# Side-chain substitutions in a nanobody against a pectinesterase inhibitor domain

The target was a pectinesterase inhibitor domain-containing protein from rosids.

Target sequence: MATTVLKNATDNLNYIEGLIKQTPDPQQERALADCAELYIPVVKYVLPQAIEALSRGHYGFAKYNIADVGKQADNCEKGFSGSSAKSPLTDRNKLVRNLSDIVVAIINVLVKG

Starting nanobody, numbered sequentially along the chain: QVQLVESGGGLVQAGGSLRLSCAASGSISERISNGWYRQAPGKQRELVATIYSGGSTDYADSVKGRFTISRDNAKNTVYLQMNSLKPEDTAVYYCRHLGFYGVTLDIYWGQGTQVTVSS

Computed backbone of the complex, before any changes:
Amino acid sequence: MATTVLKNATDNLNYIEGLIKQTPDPQQERALADCAELYIPVVKYVLPQAIEALSRGHYGFAKYNIADVGKQADNCEKGFSGSSAKSPLTDRNKLVRNLSDIVVAIINVLVKG
Amino acid sequence: QVQLVESGGGLVQAGGSLRLSCAASGSISERISNGWYRQAPGKQRELVATIYSGGSTDYADSVKGRFTISRDNAKNTVYLQMNSLKPEDTAVYYCRHLGFYGVTLDIYWGQGTQVTVSS
């Protein structure tokens, strides 16, 4: 299931790239740029490292990194708050967060069991 | 391929000033934002200042009023003017660039420049 998190994070980054190229609104561009700064390391380093760690049984490291992905999705969404304009990423951020939470929960069961 | 080279760091007394420069080279099709980050020994890298393509800026609370980020698009250079320096500003300062290389949006980092503020 960690590979499903990576696929969805990658799809979100690609979507953000498209919106940045098309958005004339400076406040939206700032929020999208900040989200790109959060998702790029997630896609390039954090999730691949967590997936490798899971394959090697390094559950503590994997759990920490996957939980961090959920936090970055939340931080991306928070960057749109405080205005009447709605986030274009709400459902996509929620999906990444929810998938990350599921993987963390599975790891917690494996470690206790 | 983009290369970022920082300069202007050094040793300075508390209360002094430094100006950091970050020169970008290579083919960048579009710049979205440029930033300065710093990392003190044993601490996490933290954001210091960001300038966005539209010209707006954002600063960490710890540097507001003392540091100013600016850019010269003709020279592909971003600056950080650091005034009223304090010993807690001691860190390696990294230039960060968010931009497109072709169709891919990516983050580029400089090698870092040391800033040391003596009391």

All structures and effects on binding described here were computed from predicted models of the interface, and none was measured.

1. The first mutant combined L98M and I107K in CDR3. L98 had packed against the target's A33, A36 and E37, and I107 against its I40 and P41. Versus the parent sequence, this mutant was probably a far weaker binder. It could not be placed reliably on the target. A lysine charge seemed ill suited to the nonpolar I40 and P41, but the two substitutions could not be judged separately.

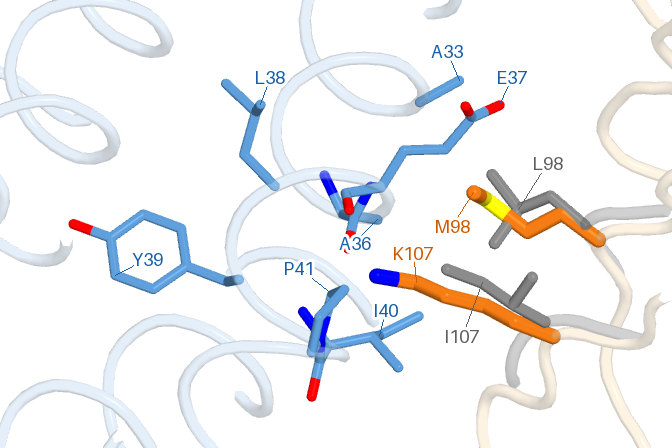
L98M and I107K are laid onto the parent's pose near target A33, A36, E37, I40 and P41, with old side chains gray, new ones orange and target residues blue. Only one of the repeated predictions is pictured each time, with dashes for its possible hydrogen bonds; the discussion ignores those that don't recur across predictions.

2. S53Y replaced a CDR2 serine that had formed a hydrogen bond with the target's E29. The substitution probably impaired binding severely. No dependable binding geometry emerged, and one possible reason was that the aromatic ring needed more room than this site offered.

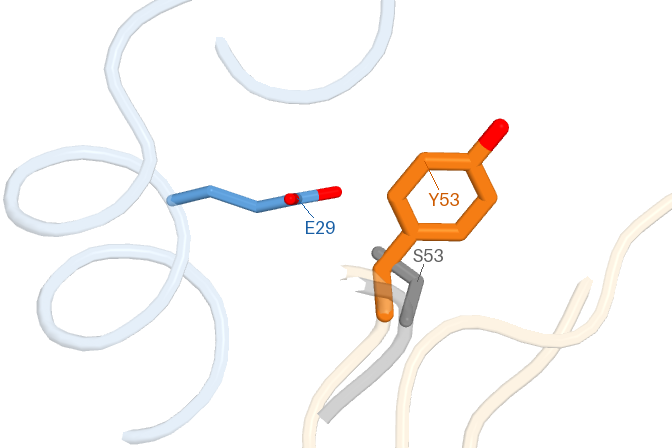
S53Y is superimposed on the parent's pose beside target E29.

3. Y52R in CDR2 was paired with L98Y. Y52 had rested on the target's R30 and A33 and hydrogen-bonded to D34, while L98 had lain against A33, A36 and E37. According to the prediction, the mutant bound far worse than the parent sequence. Its position was uncertain. An arginine might have been repelled by R30, or a tyrosine crowded against the helix.

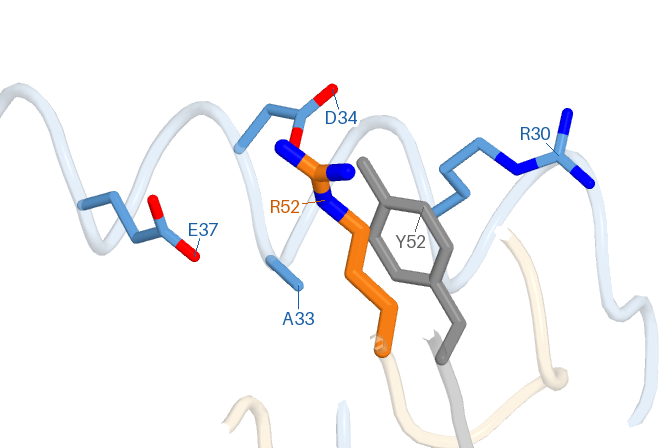
Y52R is shown with target R30, A33, D34 and E37.

4. S33Y in CDR1 came with S56E in CDR2. The nanobody's S33 had hydrogen-bonded to target E37, and S56 had only grazed target R30. Predicted binding went down sharply, and the model settled on no convincing arrangement. Either an uncharged ring beside the target's acidic D34 and E37 or the added negative charge could have been responsible.

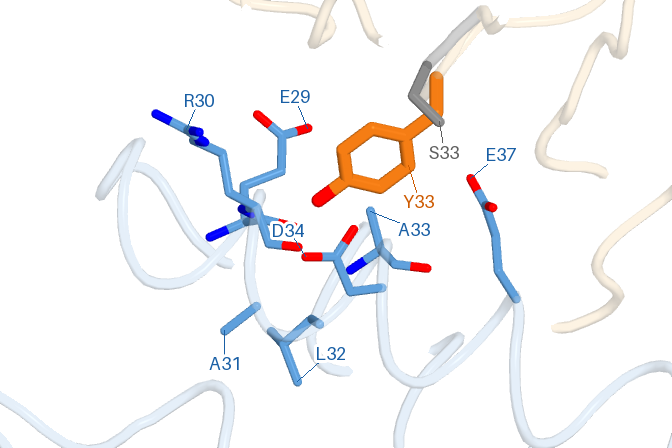
S33Y is laid onto the parent's pose near target R30, A33, D34 and E37.

5. L98F alone changed the leucine that sat on the target's A33, A36 and E37. Once it was in the sequence, predicted affinity was much lower, and the complex could not be modelled with confidence. Phenylalanine preserved the nonpolar character, so shape was the likely problem. Alanines let a partner come close to the helix backbone, which may have left little space for a rigid ring.

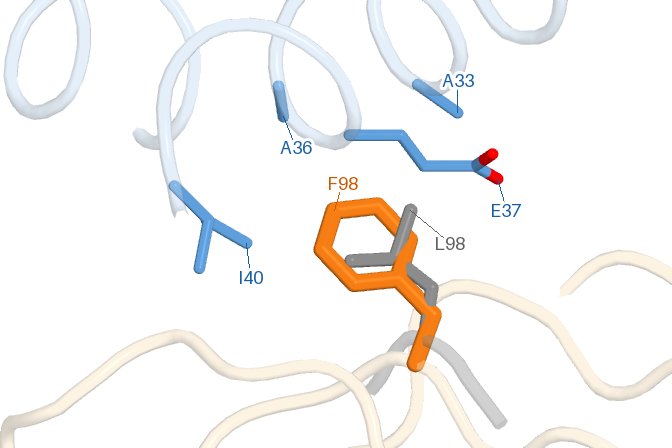
L98F is shown with target A33, A36, E37 and I40.

6. Y52F was combined with F100G in CDR3. Y52 had touched the target's R30, A33 and D34, and F100 had packed on its E17, I20 and K21. Versus the parent sequence, this was probably a much weaker binder. No trustworthy pose was found. The pair removed both a hydroxyl group and an entire aromatic side chain, and glycine may also have loosened the loop.

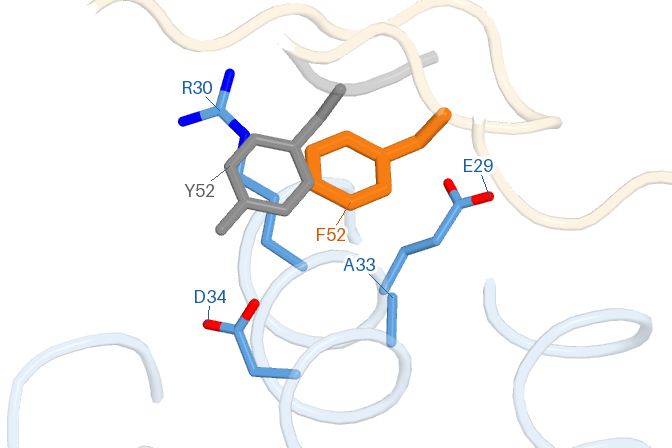
Y52F is shown with target E29, R30, A33 and D34.

7. Y52F was next made alone, removing the hydroxyl from the tyrosine that had packed on target R30 and A33 and hydrogen-bonded to D34. It probably impaired binding, though less than the preceding pair did, which suggested that F100G had added to that loss. The pose was again uncertain. A ring at this polar site may have been worthwhile only when it also supplied a hydrogen bond.

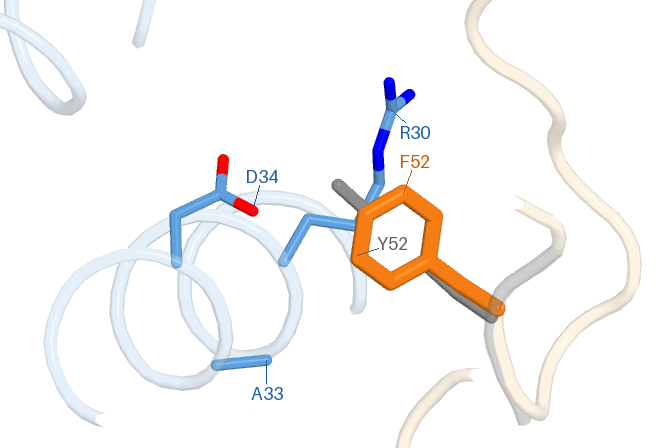
The lone Y52F substitution is shown with target R30, A33 and D34.

8. F100I exchanged the ring that lay across the target's E17, I20 and K21 for a branched aliphatic group. According to the prediction, the mutant bound far worse than the parent sequence, and it had no well-defined placement. Hydrophobicity alone was apparently insufficient. A broad, flat ring could plausibly cover I20 and the carbon stems of E17 and K21 better than isoleucine could.

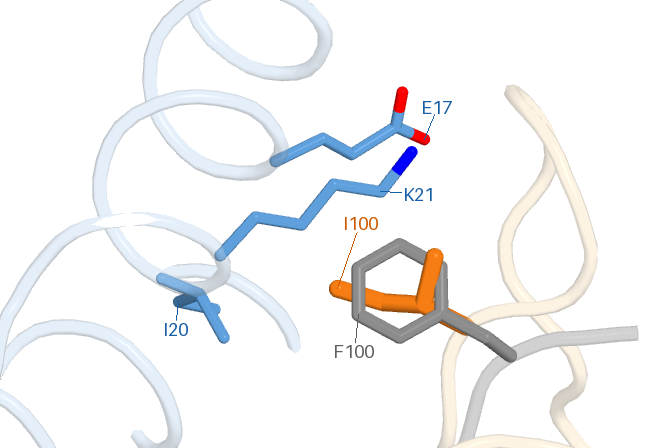
F100I is superimposed on the parent's pose beside target E17, I20 and K21.

9. Y52M was paired with I107L. Y52 had contacted the target's R30, A33 and D34, and I107 its I40 and P41. Predicted binding went up, and the mutant became the parent sequence. M52 packed on E29, R30 and A33, while L107 kept I40 and P41 and also reached E37. The nanobody's T50 gained a hydrogen bond to R30, although those from position 52 to D34 and from S53 to E29 were lost. A flexible methionine and a differently branched leucine may have let the surfaces settle together, but neither could be credited alone.

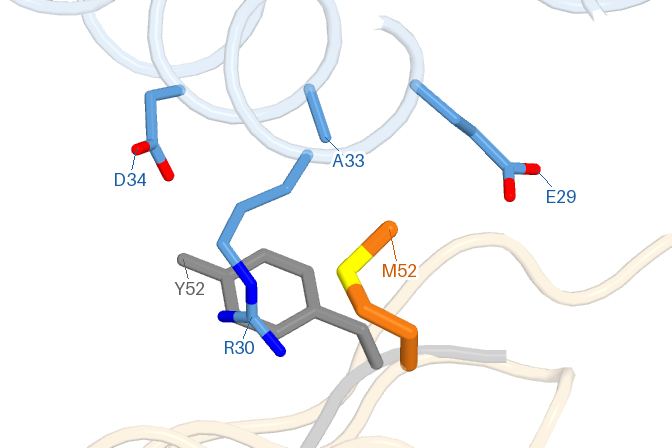
Y52M is shown with target E29, R30, A33 and D34.

10. L107K changed the newly introduced leucine, which lay against the target's E37, I40 and P41. With it in the sequence, predicted affinity was far lower, and the nanobody could not be positioned reliably. This isolated a residue first seen in mutant 1. Its charge was probably costly to bury against I40 and P41, and the nearby E37 apparently offered no adequate compensation.

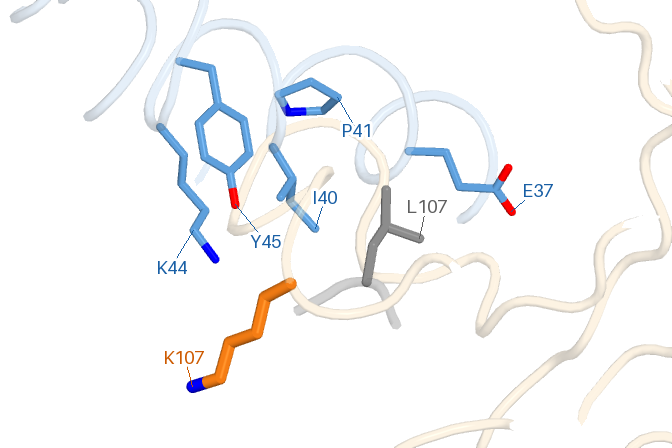
L107K is laid onto the parent's pose near target E37, I40, P41, K44 and Y45.

11. T104I altered a CDR3 threonine that had only brushed the target's E17. Versus the parent sequence, the mutant was probably about as good a binder, and it was not carried forward. I104 made no consistent contact with the target, so its extra nonpolar surface presumably had nothing to pack against.

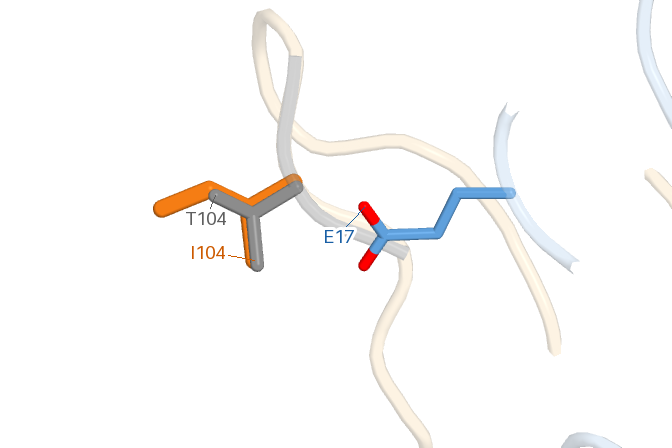
T104I is shown with target E17.

12. S53I was combined with L107V. By this stage S53 made only glancing contact with target E29, whereas L107 packed on E37, I40 and P41. The pair probably impaired binding greatly, and no credible pose was obtained. Valine may have been too short to reach across its site, or isoleucine too bulky at position 53, as tyrosine had seemed to be.

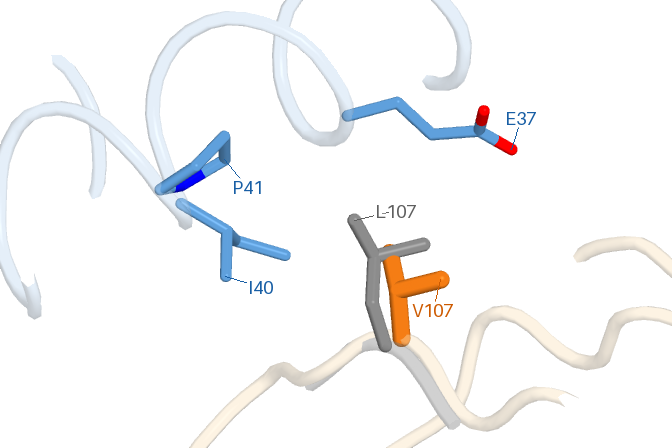
L107V is shown with target E37, I40 and P41.

13. S29D in CDR1 came with D106V in CDR3. The nanobody's S29 had no persistent target contact, while D106 had formed a salt bridge with the target's K44. According to the prediction, the mutant bound better than the parent sequence, which it replaced. D29 likewise made no lasting contact, V106 just grazed I40, and L107 stopped packing on P41. These contacts did not explain the gain or assign it to either substitution, but the salt bridge was evidently dispensable in this combination.

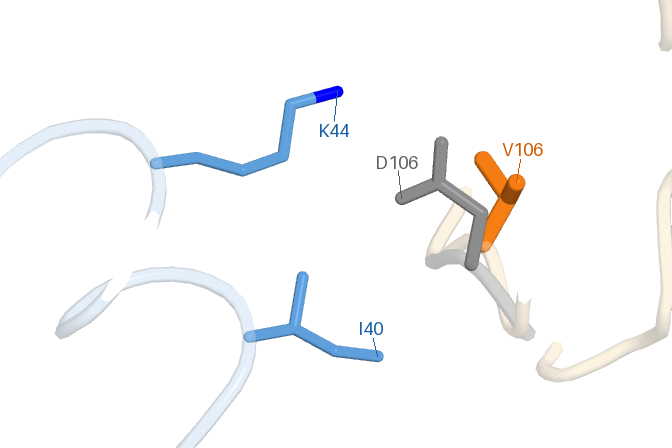
D106V is shown with target I40 and K44.

14. R96L and L98I were made together in CDR3. R96 had packed on the target's E37 and formed a salt bridge with it, and L98 now rested on A33 and A36. Predicted binding fell steeply, leaving the geometry of the complex unresolved. Leucine could not balance the charge of E37, and isoleucine branched closer to the backbone than the original leucine. Either change might have caused the loss.

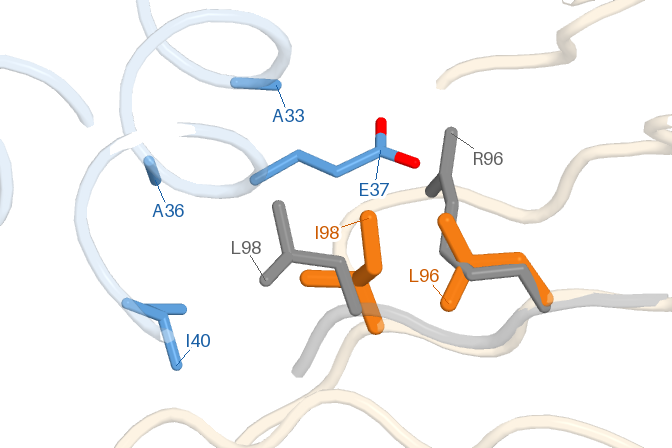
R96L and L98I are superimposed on the parent's pose near target A33, A36, E37 and I40.

15. S33R replaced the CDR1 serine, which in the current parent sequence made only faint contact with target A33. Once it was present, predicted affinity was higher, and the substitution was kept. R33 packed on the target's A33 and D34 and formed salt bridges with D34 and E37. L98 also regained its packing on E37, and L107 on P41. Pairing a long, positive side chain with the acidic patch probably outweighed its closeness to the like-charged target R30.

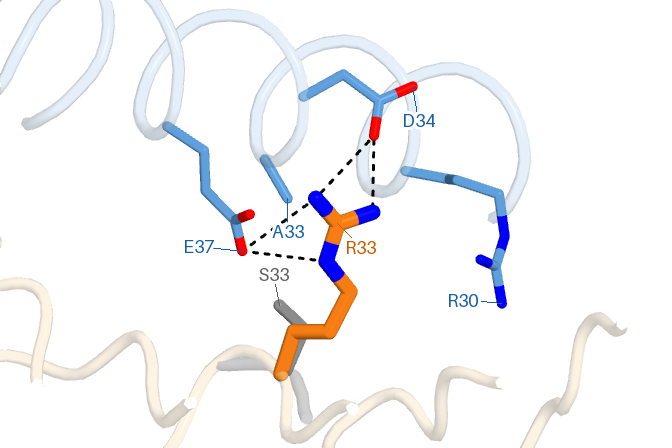
S33R is shown with target R30, A33, D34 and E37.

16. M52D placed a carboxylate where methionine had packed on the target's E29 and R30. Versus the parent sequence, this mutant was probably the weaker binder, and it was set aside. D52 formed a salt bridge with R30, the nanobody's R33 hydrogen-bonded to the backbone of R30, and S53 recovered its bond to E29. However, the methionine's packing was gone, and L98 lost contact with A36. The new polar contacts probably failed to repay that loss and the cost of stripping water from an aspartate.

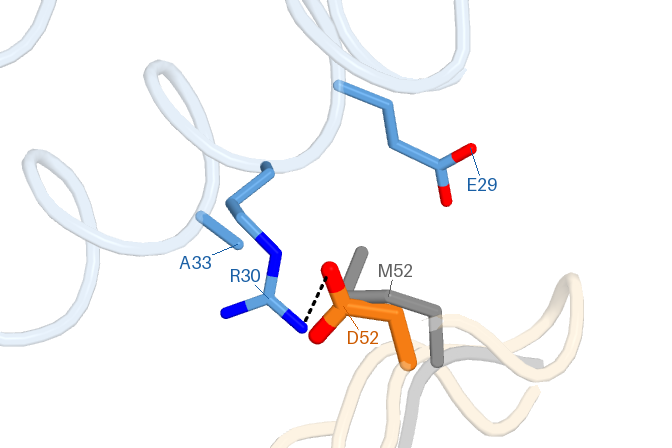
M52D is shown with target E29, R30 and A33.

The best design was mutant 15, which carried S29D, S33R, Y52M, D106V and I107L. It was predicted to bind far better than the starting nanobody, and its interface was modelled with confidence.

Final sequence: QVQLVESGGGLVQAGGSLRLSCAASGSIDERIRNGWYRQAPGKQRELVATIMSGGSTDYADSVKGRFTISRDNAKNTVYLQMNSLKPEDTAVYYCRHLGFYGVTLVLYWGQGTQVTVSS

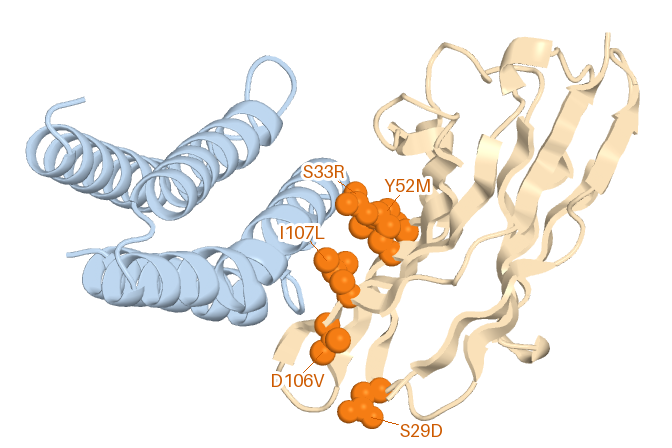
The whole final complex is shown with the target pale blue, the nanobody pale orange and side chains that differ from the start as orange spheres.

The predictions favored a binder that met the target's acidic helix face with positive and polar groups. The nanobody's R33 paired with target D34 and E37, while its R96 and framework Y37 also engaged E37. Around that center they favored closely fitted nonpolar side chains: leucine at 98 over target A33 and A36, phenylalanine at 100 across E17, I20 and K21, and leucine at 107 on I40 and P41. Methionine at 52, introduced together with L107, suited the stems of target E29 and R30. The nanobody's I32 on I20, T50 and D58 on R30, and L105 on E17 completed the interface, although these positions were never varied.

The predictions disfavored a ring at nanobody position 98, loss of the ring at 100, lysine at 107, phenylalanine or aspartate at 52, and tyrosine in place of the small serine at 53. Added hydrophobicity at 104 brought no computed benefit. Salt bridges were favored where they served the central acidic patch and preserved the surrounding packing, whereas the one to target K44 could be given up and a new one to R30 did not make up for the packing it replaced.